# Mutating an antibody Fv against a Clostridia HTH cro/C1-type domain-containing protein

Target sequence: MVDFGEKLKLLRKRSGLSQEQLAQRLGVTKGMVSSYETSMRMPSYPVLLKIAQLFHVSTDVLLGMESDERIDISGLTEKQKALVCDIITQFRESNG

Starting Fv, numbered sequentially along each chain: VH: EVKLQESGGGLVQPGGSLKLSCATSGFTISDYVMYWVRQTPEKRLEWVAYIDRDGDETYYPDTVKGRFTISRDNAKNTLYLQMSRLKSEDTAMYYCARYGFELGLAYWGQGTTVTVSS VL: DIVLTQSPSSLSASLGDTITITCHASQNIEDDLSWYQQKPGNIPKLLIYKASSLHTGVPSRFSGSGSGTGFTLTISSLQPEDIATYYCQQDFDPDVTFGGGTKLEIK

In silico complex, binder last:
């Protein structure tokens, strides 16, 4: 979690957005963006998805997951595994 | 010509419930972060609820967390505050307020009075 | 929560005077401070936003200054309609907070 706020700040600055402009894009206050960037708060899941979509990055990048990180999908049905893969694929396509 | 009008206040006994409404006109509520702010009899101003533009995040101070619920109905251009387990310290004038880019809380309603008394 | 401490809590002054009201924040809030005027019987009205920017329709005798933790509202050439309580408010944090207010009286 320590890295989320710093990654968000870097993505925002790389895109040339002020905290106020990012807040307007996300539909939150400037204070909420500041709290995300200082790691005082984590965004809700829907807001995290908006951030991923806005910056065209995966949630893996936002959450600091490494290439050797693994998600244990044992015990999931094949339909549930397909859903997980679809989510990952859609985020990767957003990253372009 | 931005207008906000609160309603639903009144006298209620401790432990009671009340639902406030804020009817808005002159703007589209779904475009804005909204707050409820109260002013106590001692004239102190306190926020009591936050809802983001899309309704995805809500926040409350510890004094009301778990007792108050903010919600919005974009089709009716209306903001709500459901208050439960009311206490005497919840006695106040309740305002809805629109949060805007740069200006912050520039637009306030006229307020509705909530009195919690036995 | 970010605590805003206003000083003084009340103030008595003569017409035409220049007065100052201070607001101290418990942490750095950059310039995310607003000033409100509440006349008796009325709702709060925005005067100053972003510490020093005058809201539309507010007379130029009102001015704000400061950043970080220390902020000042200045009212010059006091008029009878300036009788009010003045509040500072921060939105640096989504947990917005208000100062305790400064009641201004004439004479």
């Amino acid at each position: 979690m320590v890295d989320f706020g710093e990654k968000l700040k870097l993505l925002r600055k790389r895109s040339g957005l002020s905290q106020e402009q990012l807040a307007q894009r996300l539909g939150v206050t400037k204070g909420m963006v500041s709290s995300y960037e200082t790691s005082m708060r984590m965004p809700s899941y829907p807001v995290l998805l908006k951030i991923a979509q806005l910056f065209h990055v995966s949630t893996d990048v936002l959450l600091g997951m490494e290439s050797d990180e693994r998600i244990d999908i044992s015990g999931l049905t094949e339909k549930q595994k397909a859903l997980v893969c679809d989510i990952i694929t859609q985020f990767r396509e957003s990253n372009g | 010509e931005v207008k906000l009008q609160e309603s639903g206040g009144g006298l209620v006994q401790p432990g009671g419930s009340l639902k406030l409404s804020c009817a808005t006109s002159g703007f589209t509520i779904s475009d804005y972060v909204m707050y409820w702010v109260r002013q106590t009899p001692e004239k102190r101003l306190e926020w009591v609820a936050y809802i983001d533009r899309d309704g995805d995040e809500t926040y409350y101070p510890d004094t009301v967390k778990g007792r108050f619920t903010i919600s919005r109905d974009n089709a009716k251009n209306t903001l709500y505050l459901q208050m439960s387990r009311l206490k005497s310290e919840d006695t106040a004038m309740y305002y809805c307020a629109r949060y805007g880019f740069e200006l912050g809380l520039a637009y306030w309603g006229q307020g509705t009075t909530v009195t919690v008394s036995s | 929560d970010i605590v805003l401490t206003q000083s003084p809590s009340s103030l008595s002054a003569s017409l035409g005077d220049t007065i100052t009201i201070t607001c101290h924040a418990s942490q750095n809030i950059e310039d995310d401070l607003s000033w409100y005027q509440q006349k008796p019987g009325n709702i709060p009205k925005l005067l100053i936003y972003k510490a020093s920017s005058l809201h539309t329709g507010v007379p130029s005798r009102f001015s704000g200054s400061g950043s970080g933790t220390g902020f000042t509202l200045t009212i010059s050439s006091l008029q009878p309609e300036d009788i009010a309580t003045y509040y500072c408010q921060q939105d640096f944090d989504p947990d917005v907070t208000f100062g305790g207010g400064t009641k201004l009286e004439i004479k």

Every structure and binding outcome here comes from computation, and none from measurement.

## 1. Light D95N

Suppose light D95N is introduced into the starting Fv. What happens to binding?

Prediction: Binding decreases. The mutation turns an acid in CDR-L3 into a neutral amide of similar size. Neither design can be placed reliably on the target, so no contact explains the loss. The starting Fv remains the baseline.

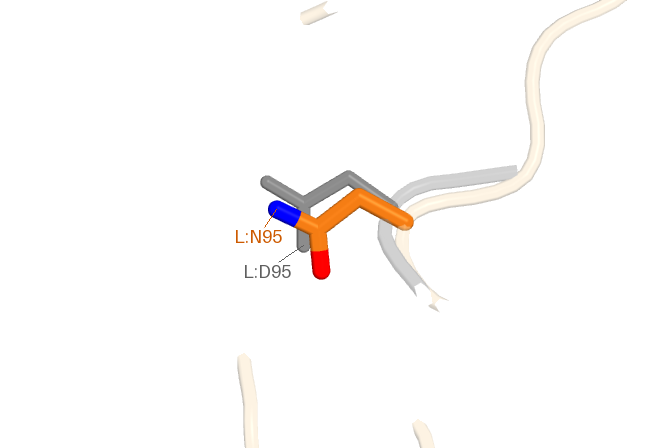
Light D95N, with the old binder laid onto the new pose, shows the old side chain in gray and the new in orange, while target residues, blue in close-ups, are too distant to draw. The close-ups each come from a single predicted structure, whose polar contacts are dashed; the text goes by what most predictions agree on, which may be fewer bonds.

## 2. Heavy Y59R

Is heavy Y59R beneficial, detrimental or neutral?

Prediction: Beneficial. The previously uncertain complex now has a defined pose, with heavy R59 in CDR-H2 lying against target M32 and R41. Two positive charges end up close together, so the long side chain's fit presumably outweighs the repulsion. This mutant becomes the baseline.

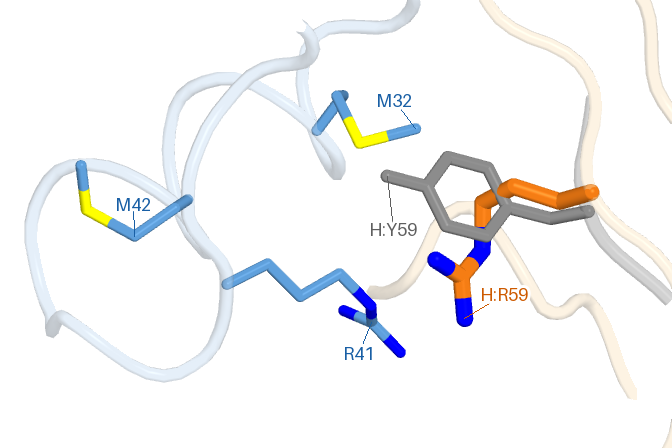
Heavy Y59R is shown with target M32, R41 and M42.

## 3. Heavy Y50S

Does heavy Y50S leave the Fv binding better or worse than the baseline?

Prediction: Far worse. Heavy Y50, in CDR-H2, rests against target M32, and with serine the pose becomes uncertain. Aromatic rings make good partners for methionine, and serine is probably too small to supply that surface. Tyrosine stays.

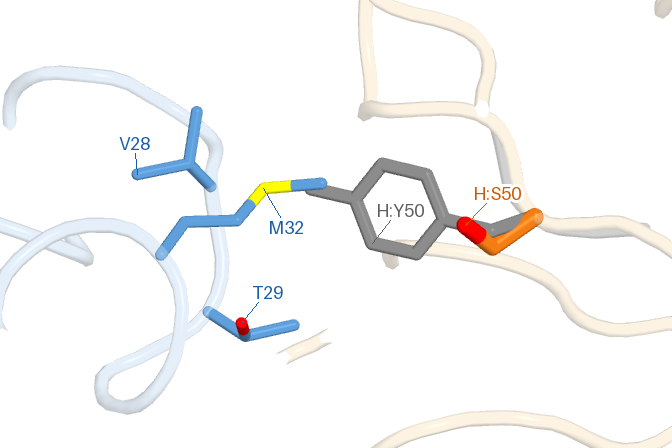
Heavy Y50S is shown with target V28, T29 and M32.

## 4. Heavy E57T

Could heavy E57T give the Fv a tighter hold on the target?

Prediction: No, a much looser hold. Heavy E57, in CDR-H2, hydrogen bonds to target Y36 and to both the side chain and backbone of target S44. The mutant has no dependable placement. Threonine likely lacks the reach and the carboxylate that these bonds need, and glutamate is retained.

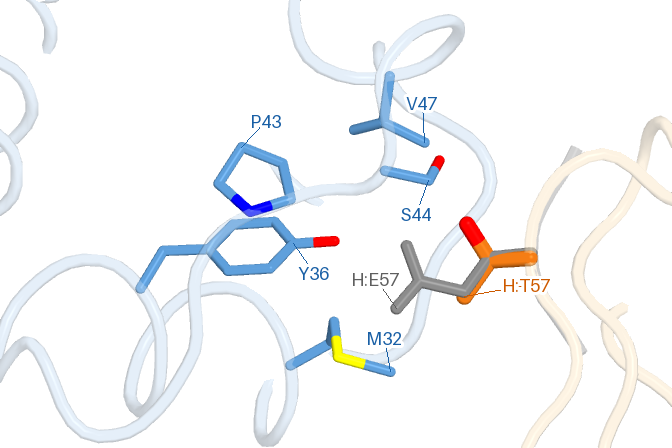
Heavy E57T, laid onto the earlier design's pose, is shown with target M32, Y36, P43, S44 and V47.

## 5. Heavy F101H

What happens to binding when heavy F101H is introduced?

Prediction: Binding increases. In CDR-H3, heavy F101 touches target A23, Q24 and V28. Histidine keeps the A23 and Q24 contacts, leaves V28, and meets target E20 with a hydrogen bond. A polar ring seems to suit this partly polar stretch of helix. The mutation is carried forward.

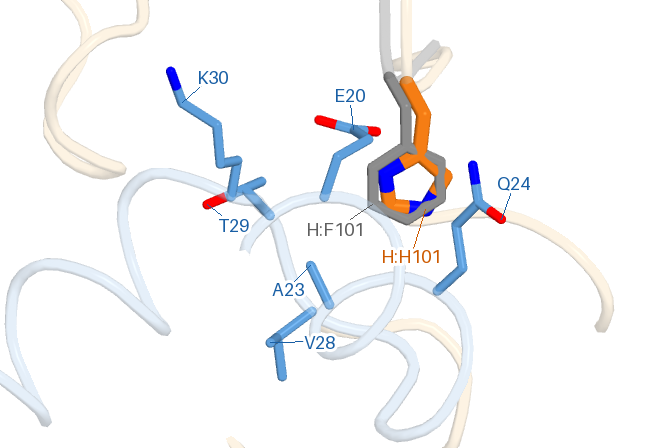
Heavy F101H is shown with target residues including E20, A23, Q24 and V28.

## 6. Light H55Q

Which label fits light H55Q: beneficial, detrimental or neutral?

Prediction: Strongly detrimental. Light H55, in CDR-L2, makes no consistent contact with the target, yet with glutamine the complex loses its defined arrangement. The contacts do not explain this, and the baseline keeps histidine.

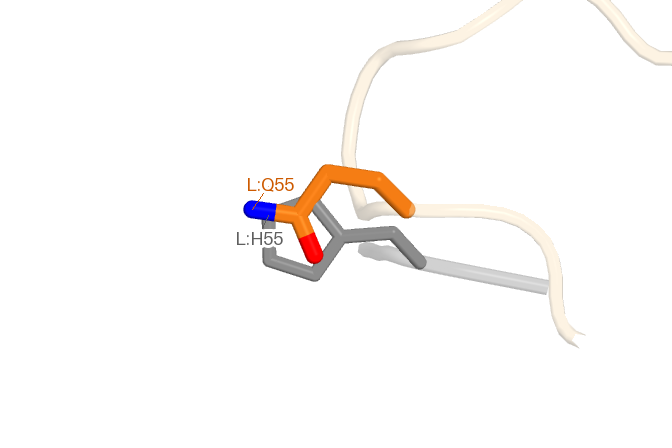
Light H55Q is shown with no target residue near enough to draw.

## 7. Heavy D52H

Is binding better or worse than the baseline with heavy D52H?

Prediction: Far worse. Heavy D52, in CDR-H2, sits against V28 in a target loop. With histidine, no reliable pose emerges. One plausible reading is that the ring is too bulky for this spot. The mutation is dropped.

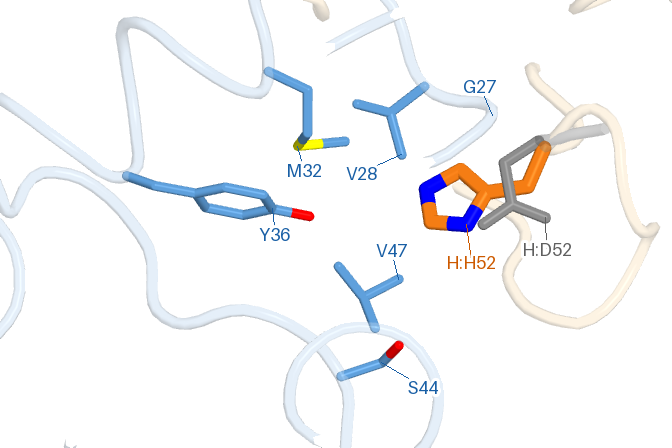
Heavy D52H is shown with target residues including G27, V28 and V47.

## 8. Heavy D54K

Might heavy D54K tighten the Fv's hold?

Prediction: No, the hold is much looser. Heavy D54, in CDR-H2, forms a salt bridge with target K50, which the new lysine only grazes. Light P94 also loses contact with target R41. Heavy R53 no longer lies near the like charge of target K50, but any relief apparently cannot make up for the missing salt bridge. Aspartate stays.

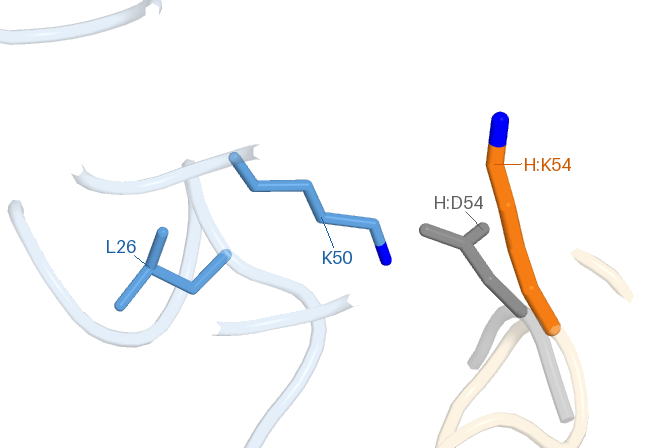
Heavy D54K is shown with target L26 and K50.

## 9. Light D95P

If light D95P is introduced, how does binding respond?

Prediction: Binding decreases sharply. In the baseline, light D95 forms a salt bridge with target R41, whereas the mutant cannot be positioned with confidence. Beyond removing the charge, proline restricts the backbone, and directly after light P94 it may distort CDR-L3. The baseline is unchanged.

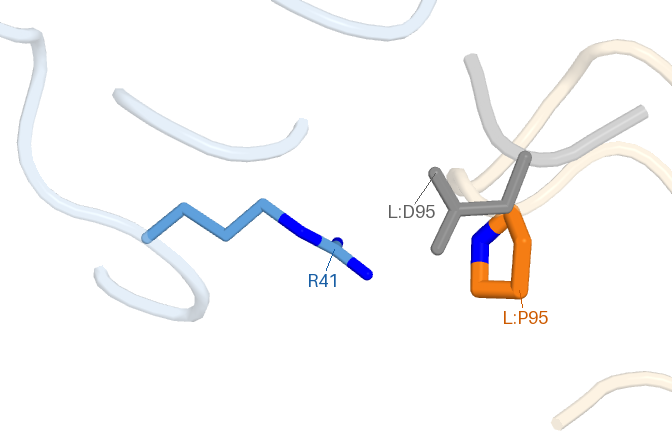
Light D95P is shown with target R41.

## 10. Heavy D52S

Does heavy D52S count as beneficial, detrimental or neutral?

Prediction: Beneficial. Where aspartate presses on target V28, serine only brushes target G27 and V28. Meanwhile heavy Y50 gains a hydrogen bond to the backbone of target T29, and heavy H101 loses contact with target A23. Taken with the histidine mutant, this suggests that a small, neutral residue lets CDR-H2 settle against the target loop. Serine joins the baseline.

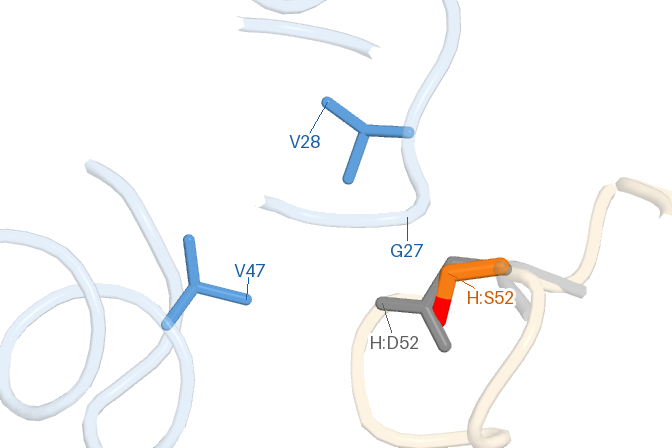
Heavy D52S is shown with target G27, V28 and V47.

## 11. Heavy D56E

Does the Fv bind better or worse with heavy D56E?

Prediction: Worse. Heavy D56, in CDR-H2, forms a salt bridge with target K50, touches target P46, and hydrogen bonds through its own backbone to target S44. Glutamate keeps all this and adds packing against K50, while heavy H101 gains a hydrogen bond to target Q24. These contacts do not account for the decline, though the longer side chain may cost more to hold in place. Aspartate is retained.

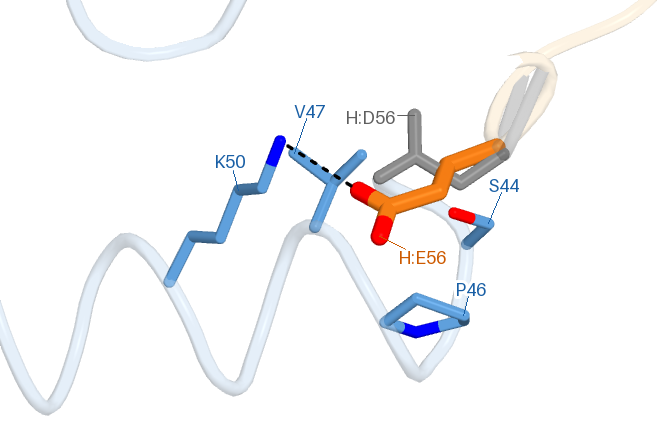
Heavy D56E is shown with target S44, P46, V47 and K50.

## 12. Heavy R59K

Could heavy R59K strengthen the hold on the target?

Prediction: No, a looser hold. Lysine stays beside target R41 but loses arginine's contact with target M32. Target R41 also changes partners, gaining a salt bridge to heavy E57 and a hydrogen bond to the heavy T58 backbone. It gives up its salt bridges to light D93 and D95 and its contact with light P94. Positive charge alone thus seems insufficient at heavy 59, and arginine stays.

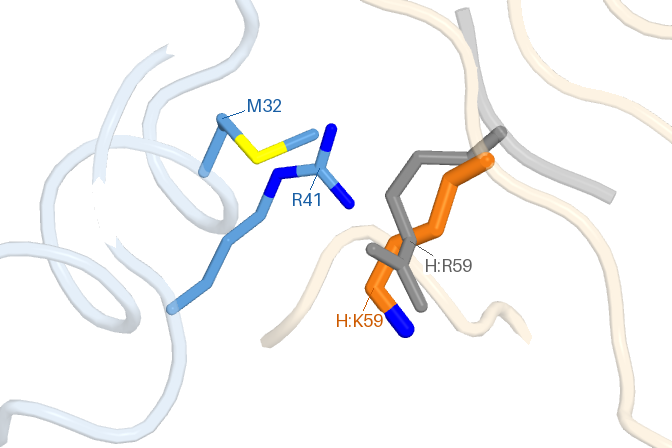
Heavy R59K is shown with target M32 and R41.

## 13. Heavy D56M

What does introducing heavy D56M do to binding?

Prediction: Binding falls steeply. Methionine preserves the backbone hydrogen bond to target S44 and the contact with target P46, but cannot form the salt bridge to target K50. Since glutamate keeps that bridge and costs less, negative charge appears to matter most here. The mutation is discarded.

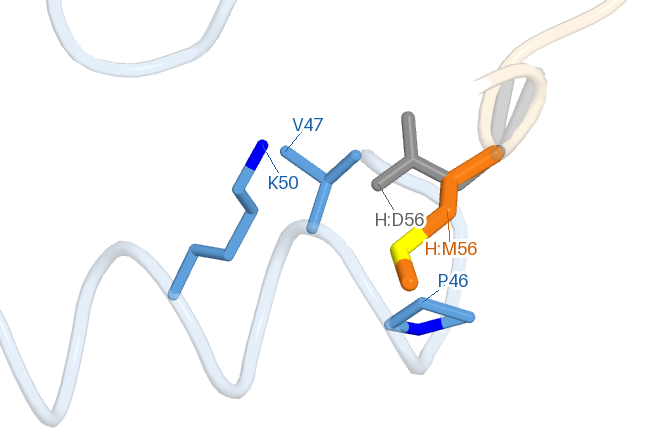
Heavy D56M is shown with target P46, V47 and K50.

## 14. Light D95F

How should light D95F be labelled: beneficial, detrimental or neutral?

Prediction: Beneficial. The salt bridge to target R41 gives way to a ring lying against that arginine. Heavy R59 gains a hydrogen bond to the backbone of target M42 and leaves target M32. Heavy E57 loses contact with target V47, and light D32 loses its salt bridge to target K30.

Asparagine and proline also remove the charge but fare worse than their baselines, so the gain probably comes from the aromatic ring, a common partner for arginine. This mutant becomes the baseline.

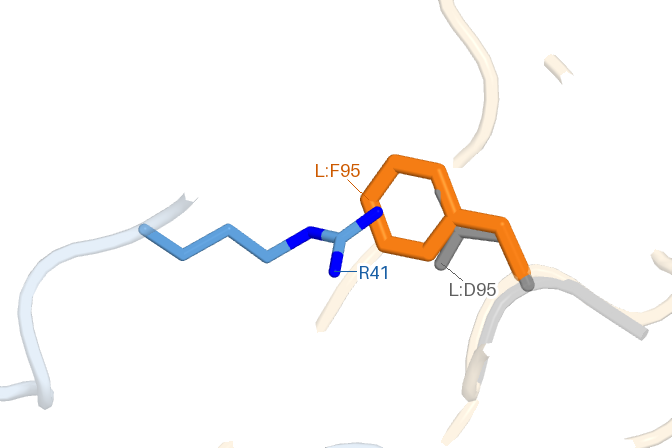
Light D95F is shown with target R41.

## 15. Heavy E57W

Compared with the baseline, is an Fv carrying heavy E57W a better or a worse binder?

Prediction: Far worse. Heavy E57 lies against target V28 and S44 and hydrogen bonds to target Y36 and the S44 backbone. Tryptophan leaves the pose unresolved. With both a shorter and a bulkier replacement faring badly, the site appears to need glutamate's shape and hydrogen bond acceptors. Glutamate stays.

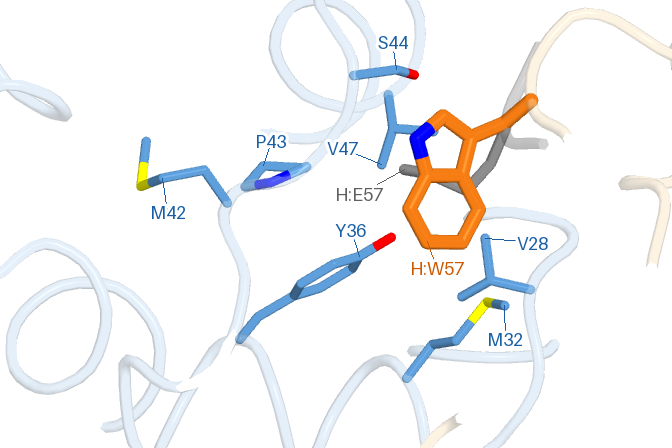
Heavy E57W is shown with target residues including V28, Y36 and S44.

## The resulting design and what the target favors

The best design carries heavy D52S+Y59R+F101H and light D95F. It is predicted to bind far better than the starting Fv, with a confidently modelled interface.

Final sequence: VH: EVKLQESGGGLVQPGGSLKLSCATSGFTISDYVMYWVRQTPEKRLEWVAYISRDGDETRYPDTVKGRFTISRDNAKNTLYLQMSRLKSEDTAMYYCARYGHELGLAYWGQGTTVTVSS VL: DIVLTQSPSSLSASLGDTITITCHASQNIEDDLSWYQQKPGNIPKLLIYKASSLHTGVPSRFSGSGSGTGFTLTISSLQPEDIATYYCQQDFDPFVTFGGGTKLEIK

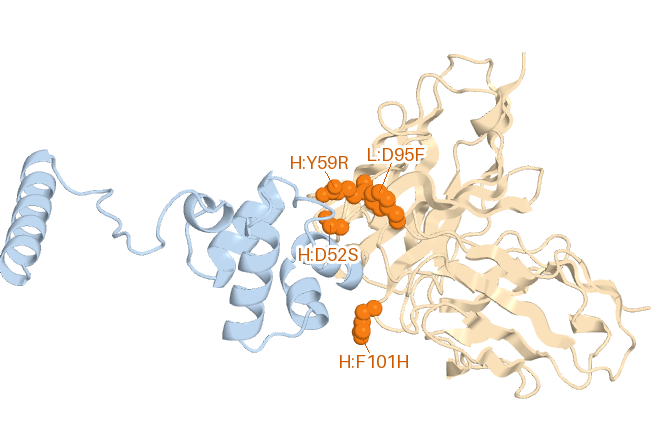
The whole final complex shows the target in pale blue, the binder in pale orange, and side chains that differ from the start as orange spheres.

The predictions favor an interface built on heavy CDR-H2. They prefer aspartates at heavy 54 and 56 facing target K50, and glutamate at heavy 57 to hydrogen bond with target Y36 and S44. They also favor tyrosine at heavy 50 against target T29 and M32, with a small serine at heavy 52 beside target G27 and V28.

Around target R41, the preferred partners are arginine at heavy 59 and phenylalanine at light 95, while heavy 101 does better with histidine near target E20. The final model also pairs light D93 with target R41, light P94 with target G31 and M32, heavy R53 with the backbone of target Q24 and G27, and heavy V33 and Y99 with target T29, though no mutant tests these positions.

The predictions argue against removing the acids that face target K50, adding bulk at heavy 52, shrinking heavy 50, replacing heavy E57, or putting proline at light 95. Even the conservative heavy D56E and R59K carry a predicted cost, and light H55 is best kept despite having no steady contact with the target.